User: The target is a helix-turn-helix transcriptional regulator from Mycobacteriales: MIVYLSRGEIAERLGLSLDTVKSYDKLGYLPEPDAQIGRNKGWLPATIDAWNADRPGRGARTDLRES
The starting antibody Fv is: VH: EVQLVESGGGLVQPGGSLRLSCAASGFTFSAAVMHWVRQAPGKGLEWVAYILVHLGITSYADSVKGRFTISADTSKNTAYLQMNSLRAEDTAVYYCARTQVVDDEYDEYWGQGTLVTVSS VL: DIQMTQSPSSLSASVGDRVTITCRASQSIGNYLAWYQQKPGKAPKLLIYSATSLQSGVPSRFSGSRSGTDFTLTISSLQPEDFATYYCQQDPTYRYPGTFGQGTKVEIK

Predicted complex (target, then binder):
């Protein structure tokens, strides 16, 4: 069984609010969905994890590096 | 009221470094997408970089990749642009901007800009 | 590698004229296009987002349209305060860095 993440599940997984994930989606910052049924978008966990991990300047959050 | 205030501009020699700051207030900084956009004197606009503040995910224009670094500090509500290996063509007014979707509409604010001059 | 070809580079028009500015993207960018107005010495102001959506607080005489990779900003009845330079921008996204057109200077006769 293949499991896809909804926008809400992306938010839970990454520690974001749903509104922030919706904002990223509308602005085009999320990777392309791996599946879509009508208006419902789905992303594989691997797609989201790679996007979140494979980022230039991972130390870009200077407060995270200190705390 | 949303405010963005850039600072740190000035005169610098080619090959030098400079760090710009964008102090933010009036919104949830961690939820924002922050951008830097520059404009050389008498020229058009050029997008430089963005950061998804909460995740630290960044993107850069090819013209600055490898030389400039965008970052953010949520404890200070401030975005930064570290500029290294500066060239004469980097001379510009640098604007920071915040983009977010609120109630399915774009919400976008710009600072007043800070001038960077790269000259011998 | 998106290129934005904006035309014309400048124009002169009278108050009340209908003004049209175009941008062409070098490949499909969907609706990820914005229109900005910039007055001398000021930061740019967002007019249109998502190709056709009017930003809150922007007068309704401004409108945006899209046909494939061709995008148009229209000012239905030019006003004295519309003297400015206008830019299109392909929005920076996950897939593409952002790219501005070269701008259109609108002068009022």
């Amino acid at each position: 069984m293949i499991v896809y993440l909804s926008r809400g599940e992306i938010a839970e997984r990454l520690g974001l609010s749903l509104d922030t994930v919706k904002s990223y989606d509308k602005l085009g910052y999320l990777p392309e969905p791996d599946a879509q049924i009508g208006r419902n978008k789905g992303w594989l966990p691997a797609t989201i994890d790679a996007w979140n991990a494979d980022r230039p300047g991972r130390g870009a959050r200077t407060d995270l590096r200190e705390s | 009221e949303v405010q963005l205030v850039e600072s740190g501009g000035g005169l610098v020699q080619p090959g030098g470094s400079l760090r710009l700051s964008c102090a933010a207030s009036g919104f949830t900084f961690s939820a924002a997408v922050m951008h830097w956009v520059r404009q050389a004197p008498g020229k058009g606009l050029e997008w430089v970089a963005y950061i998804l503040v909460h995740l630290g995910i960044t993107s850069y224009a090819d013209s600055v990749k490898g030389r400039f670094t965008i970052s953010a500090d949520t404890s200070k509500n401030t975005a930064y642009l570290q500029m290294n290996s500066l060239r004469a063509e980097d001379t510009a007014v640098y604007y920071c901007a915040r983009t977010q979707v609120v109630d399915d509409e774009y919400d976008e604010y710009w600072g007043q800009g800070t001038l960077v001059t790269v000259s011998s | 590698d998106i290129q934005m070809t904006q035309s014309p580079s400048s124009l002169s028009a009278s108050v009340g004229d209908r003004v049209t500015i175009t941008c062409r993207a070098s490949q499909s960018i969907g609706n990820y296009l914005a229109w900005y107005q910039q007055k001398p010495g000021k930061a740019p102001k967002l007019l249109i987002y998502s190709a056709t959506s009017l930003q809150s607080g922007v007068p309704s005489r401004f409108s945006g349209s899209r046909s494939g990779t061709d995008f148009t900003l229209t000012i239905s009845s030019l006003q004295p305060e519309d003297f400015a330079t206008y830019y299109c921008q392909q929005d920076p996204t996950y897939r593409y860095p952002g790219t501005f057109g070269q701008g259109t200077k609108v002068e009022i006769k």
Where do they meet?

Advisor: The Fv covers a largely hydrophobic patch formed by target Y24, L27, G28, Y29 and W51. VH V33, Y50 and L52 surround target Y29, VH L55 and I57 lie against W51, and CDR-H3 covers K26 and L27. VL Y94 hydrogen-bonds to target G28, backbone to backbone.

Numbering is sequential along each chain, and residues without a VH or VL label belong to the target. The structures and binding effects described here are predictions, not measurements.

User: What does VH A31E with VL Y32F/T93I do?

Advisor: This mutant is expected to be a stronger binder and becomes the best design so far. VH A31 only grazes the target, whereas glutamate reaches the hydroxyls of S17 and T20 and hydrogen-bonds to both. VL F32 still lies against L27 and G28, and VL I93 against G28. The new hydrogen bonds are a plausible cause, though no substitution is isolated.

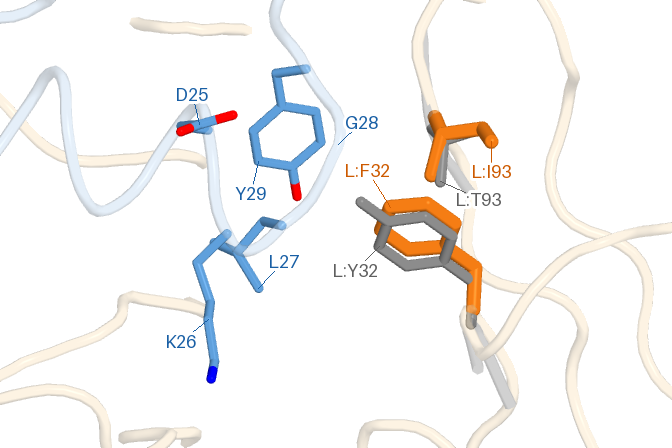
VL Y32F/T93I beside target L27, G28 and Y29, with old side chains gray, new ones orange and target residues blue. Here and below, any dashes link polar atoms that lie close in one sampled model; the text counts only contacts that most of the models share.

User: Building on that, what about VH E31A/H54L with VL Y94H?

Advisor: That is a large predicted loss. Alanine gives up the bonds to S17 and T20, and leucine cannot replace the hydrogen bond from VH H54 to the G15 backbone. VL H94 keeps the tyrosine's contacts, but the Fv sits differently. The missing polar anchors may explain it.

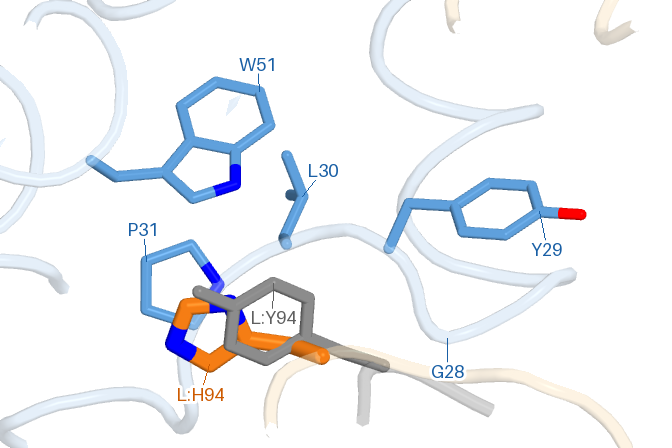
VL Y94H with target G28, Y29, L30, P31 and W51.

User: And VH Y50W/T99I?

Advisor: The pair is computed to be strongly unfavorable. VH W50 still meets Y29 and VH I99 still meets L27, so the contacts alone explain little. Both side chains are larger and the binding pose changes, which could reflect crowding.

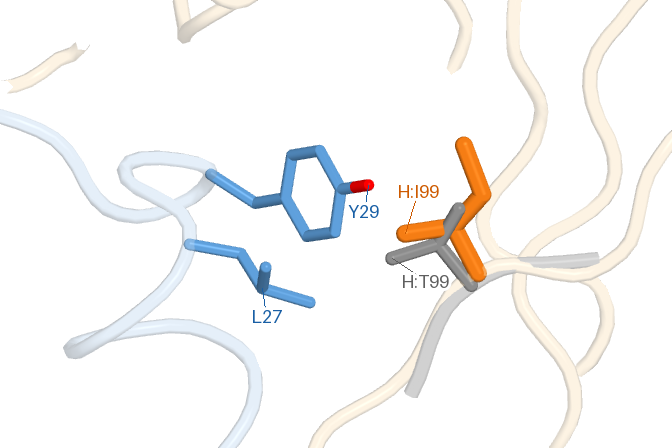
VH T99I near target L27 and Y29, with the old binder laid onto the new pose.

User: How does VH E31L with VL I93S fare?

Advisor: It is expected to be a much weaker binder, with no reliable placement on the target. Leucine cannot hydrogen-bond to S17 and T20 as VH E31 does, and serine offers G28 less surface than VL I93. Either could contribute.

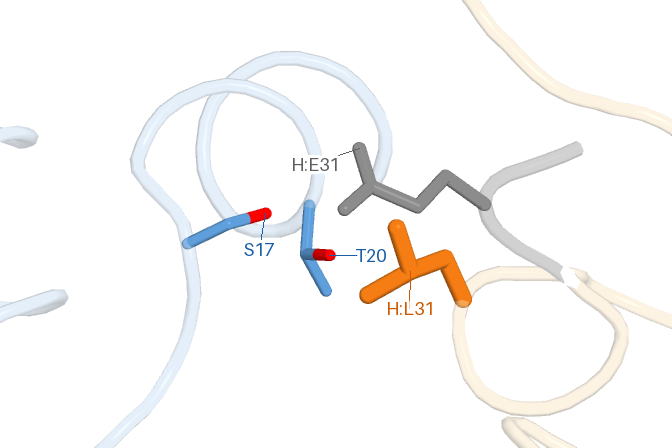
VH E31L beside target S17 and T20.

User: What happens with VH I57S and VL Y94G?

Advisor: The predicted loss is large, and the complex becomes uncertain. VH I57 normally rests against W51 and N52, while VL Y94 covers L30, P31 and W51. Shrinking both probably strips much of the hydrophobic cover from W51.

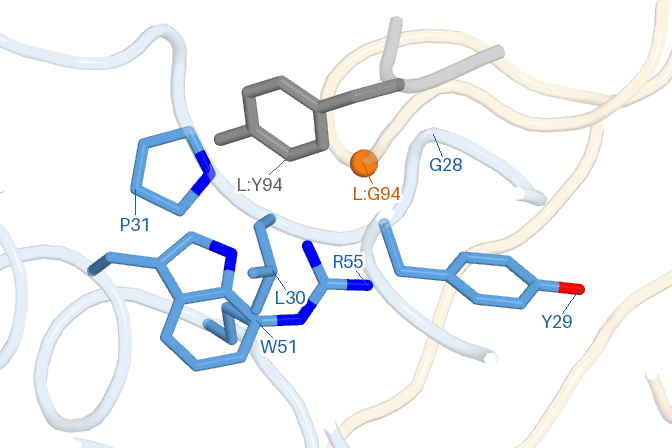
VL Y94G with target G28, L30, P31 and W51.

User: What about VH V33F/L55S with VL F32N?

Advisor: This is computed to be highly unfavorable and yields no dependable pose. Phenylalanine may be too bulky where VH V33 meets Y24 and Y29. The other substitutions put polar groups where VH L55 contacts L14, L16 and W51 and where VL F32 contacts L27, which likely suits those nonpolar surfaces poorly.

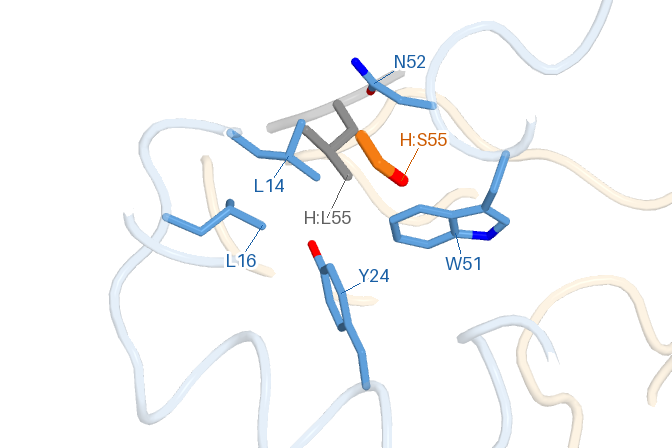
VH L55S near target L14, L16 and W51, with the mutant laid onto the earlier pose.

User: And VH H54T/Y106R with VL F32G?

Advisor: A much weaker binder is expected. VH T54 keeps contact with L16 but loses the bond to G15. VH R106 only brushes L27, VL G32 has no lasting contact, and the Fv moves. Removing two aromatic rings from L27 at once is plausibly costly.

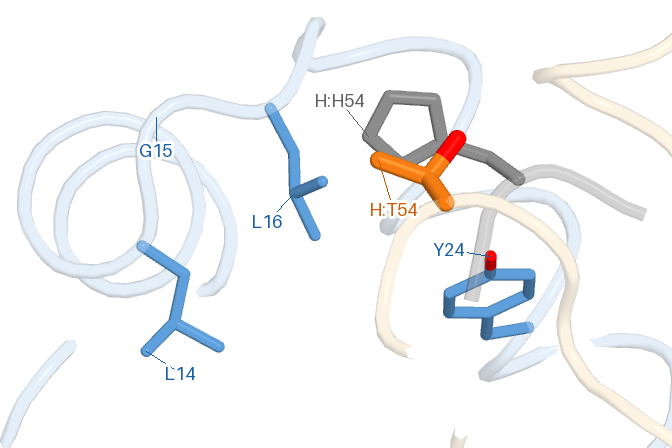
VH H54T beside target L14, G15 and L16.

User: What does VH T99V/V101T with VL Y94F give?

Advisor: It gives a large predicted loss. VH T101 adds a hydrogen bond to S23, but VH V99 hardly reaches L27. In the altered pose, VL F94 lies against L27, giving up the G28 backbone bond and the contacts with L30, P31 and W51. VL F32 and VL I93 also leave G28. One new bond apparently cannot offset that displacement.

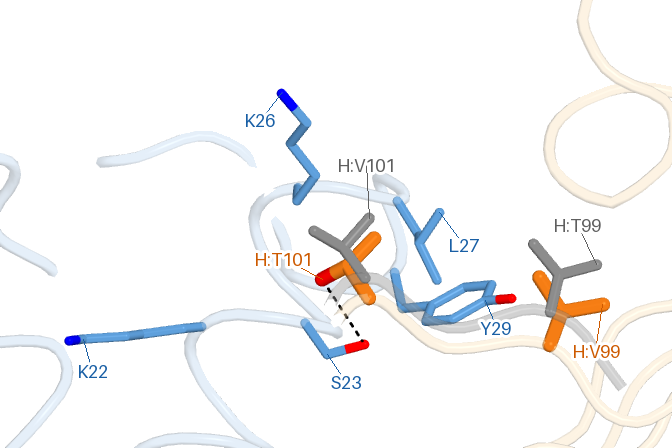
VH T99V/V101T near target S23, K26, L27 and Y29, with the old binder laid onto the new pose.

User: How about VH V33T with VL F32H?

Advisor: The prediction is essentially unchanged, so the best design so far stays. VH T33, similar in shape to valine, keeps Y29 but loses Y24, and VL H32 only skims K26, L27 and G28. New VH contacts with A60 and R61 may compensate.

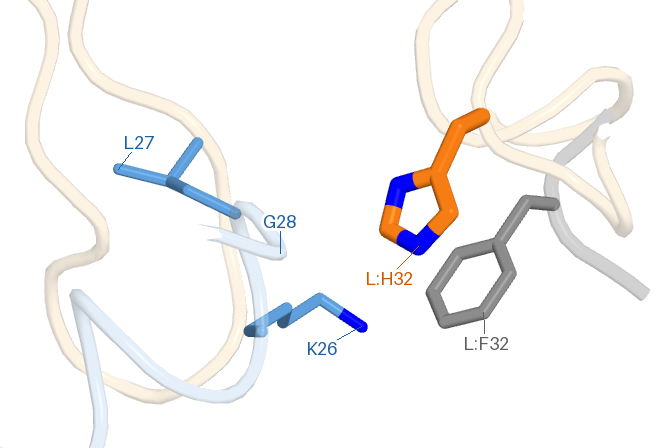
VL F32H beside target K26, L27 and G28.

User: And VH V33R/T99N with VL Y94F?

Advisor: These are computed to be very unfavorable, leaving no credible complex. Arginine brings a long, charged side chain to the snug spot by Y24 and Y29, and asparagine removes the methyl group of VH T99 beside L27. VL F94 lacks the tyrosine hydroxyl. Their separate costs are unknown.

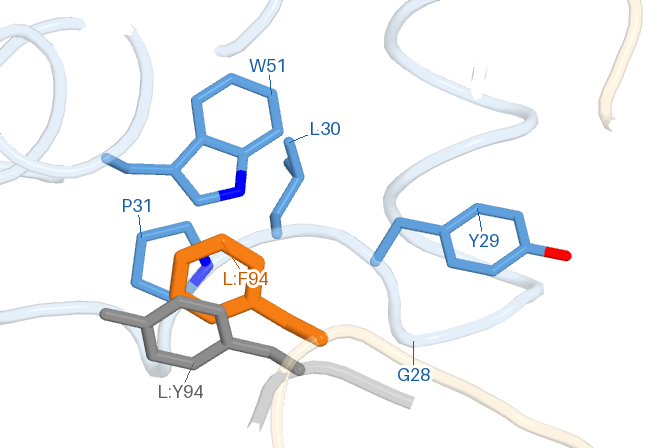
VL Y94F with target G28, L30, P31 and W51, with the mutant laid onto the earlier pose.

User: What about VH V33I/I57V with VL I93P?

Advisor: The mutant is expected to be a far weaker binder, and its placement is unresolved. The VH substitutions add one carbon by Y24 and Y29 and remove one by W51. Proline might distort the backbone next to VL Y94 and its bond to G28, but that is conjecture.

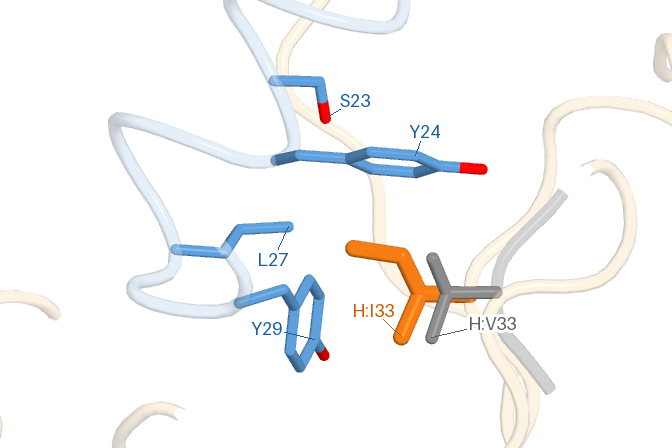
VH V33I near target Y24 and Y29, with the mutant laid onto the earlier pose.

User: How does VH L52M/Y106N with VL I93T compare?

Advisor: It is a predicted loss, though a more moderate one. VH M52 retains Y24, Y29 and W51, and VL T93 retains G28. The Fv repositions and VL R95 gains a salt bridge to E32, but VH N106 scarcely meets L27. Losing the ring there may be the main cost.

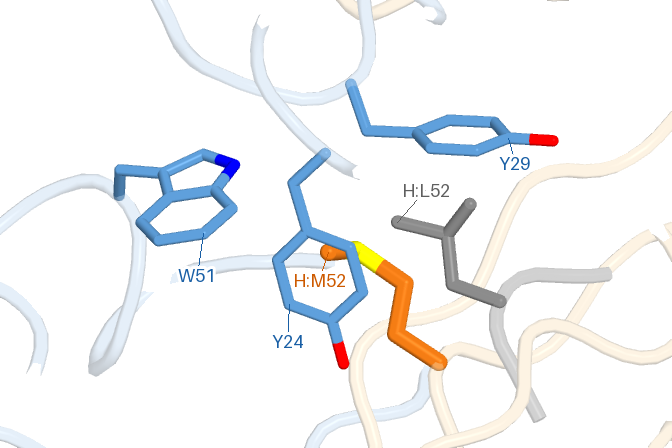
VH L52M among target Y24, Y29 and W51.

User: And VH V101I/Y106M with VL Y94D?

Advisor: That combination is computed to be sharply unfavorable. VH I101 preserves the valine's contacts, but in the changed pose VH M106 makes only glancing contact with L27, and VH T99 loses it. VL D94 loses the G28 bond and leaves L30, P31 and W51, a surface likely ill suited to a small, charged side chain.

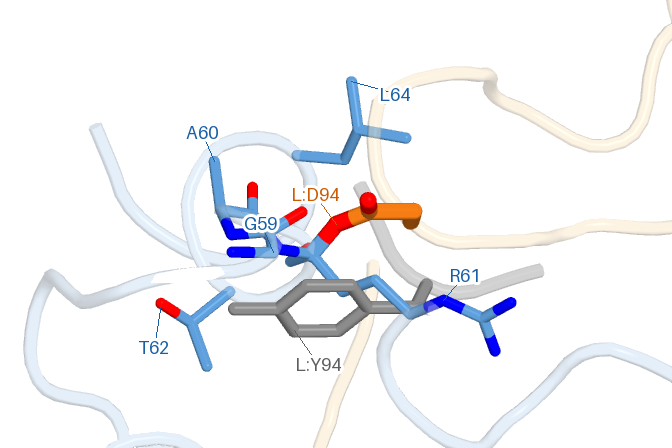
VL Y94D with target G59, A60, R61, T62 and L64, with the old binder laid onto the new pose.

User: What comes of VH I57S with VL Y94N?

Advisor: A large loss is predicted. VL N94 keeps the G28 bond and hydrogen-bonds to W51, but no longer covers L30 or P31. VH S57 moves from W51 and N52 to R55, and VH L52 also loses W51. A hydrogen bond seems a poor exchange for nonpolar contact around this tryptophan.

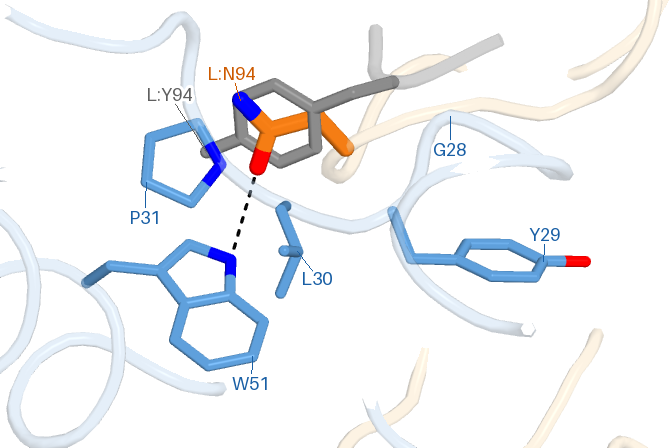
VL Y94N with target G28, Y29, L30, P31 and W51.

User: What about VH I57M with VL I93G?

Advisor: This is a predicted gain, and it becomes the best design so far. VH M57 keeps W51 while releasing N52, and VL G93 lightly touches G28, Y29 and R65. The Fv settles differently: VL Y94 gains a hydrogen bond to D54 and VH L55 reaches Y24, although VH L52 loses W51. Methionine's flexible side chain and glycine's backbone freedom may permit this fit, but their effects cannot be separated.

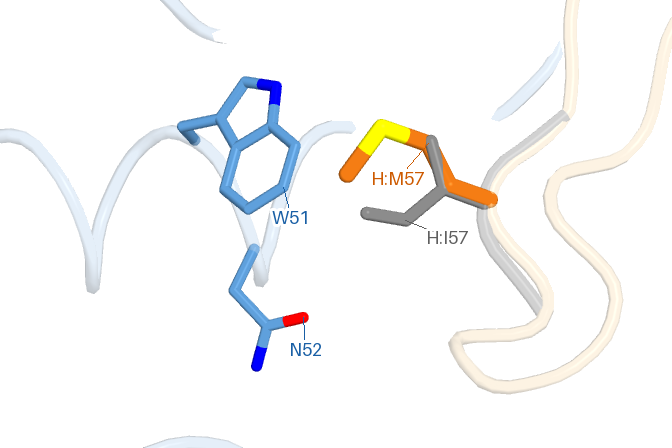
VH I57M beside target W51 and N52, with the old binder laid onto the new pose.

User: From there, what does VL P92V/P97T do?

Advisor: It is expected to be a much weaker binder. The backbone hydrogen bond from VL P92 to Y29 disappears as the pose changes, along with the VL Y94 bond to D54 and the VL F32 contact with L27. VL position 97 has no stable target contact either way, so the prolines may matter by shaping CDR-L3.

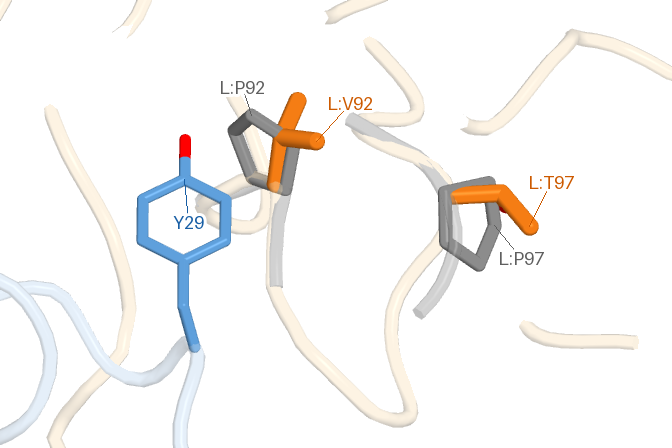
VL P92V/P97T near target Y29, with the old binder laid onto the new pose.

User: And VH Y50F/S59T?

Advisor: The pair is computed to be strongly unfavorable. VH F50 still lies against Y29, VH T59 loses the serine's faint contact with G57, and VH L55 leaves Y24. These small changes do not readily explain so large an effect.

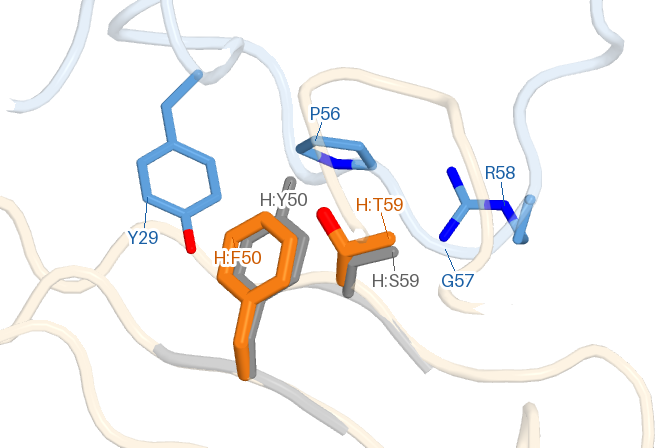
VH Y50F/S59T with target Y29, P56, G57 and R58.

User: Which design is best overall?

Advisor: It carries VH A31E/I57M and VL Y32F/T93G, and is expected to be a much stronger binder than the start, with a confidently modelled interface. Its sequence is: VH: EVQLVESGGGLVQPGGSLRLSCAASGFTFSEAVMHWVRQAPGKGLEWVAYILVHLGMTSYADSVKGRFTISADTSKNTAYLQMNSLRAEDTAVYYCARTQVVDDEYDEYWGQGTLVTVSS VL: DIQMTQSPSSLSASVGDRVTITCRASQSIGNFLAWYQQKPGKAPKLLIYSATSLQSGVPSRFSGSRSGTDFTLTISSLQPEDFATYYCQQDPGYRYPGTFGQGTKVEIK

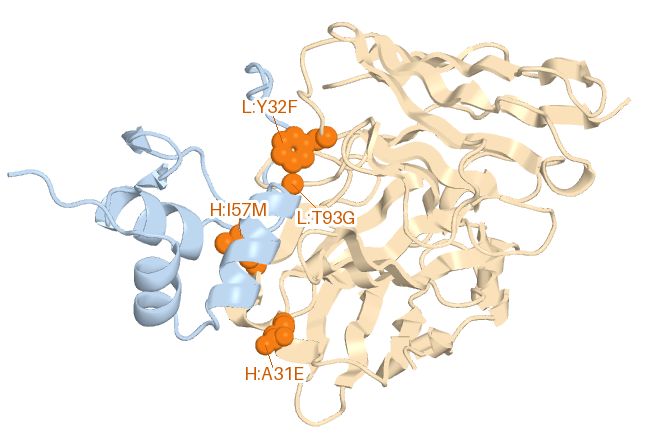
The final complex, with the target pale blue, the binder pale orange and side chains differing from the start as orange spheres.

User: So what does this target want from a binder?

Advisor: The predictions favor close nonpolar cover of Y24, L27, Y29 and W51. That means a compact valine or threonine at VH 33, tyrosine at VH 50, leucines at VH 52 and 55, methionine or isoleucine at VH 57, and rings at VH 106 and VL 32. Tyrosine at VL 94 appears central, since every mutant replacing it is a large predicted loss, though all carry other substitutions.

They also favor polar anchors: VH H35 to Y29, VH H54 to G15, VH D104 to K26, and VL Y94 and R95 to D54. Glutamate at VH 31 accompanies a gain, although its bonds are not among the final design's contacts. CDR-L3 does best with both prolines and with glycine at VL 93, in a pose where VL also engages R61 and R65.

They disfavor extra bulk around Y29 and L27, small polar side chains against W51, and loss of aromatic cover over L27. Because substitutions come in groups, these preferences remain inferences.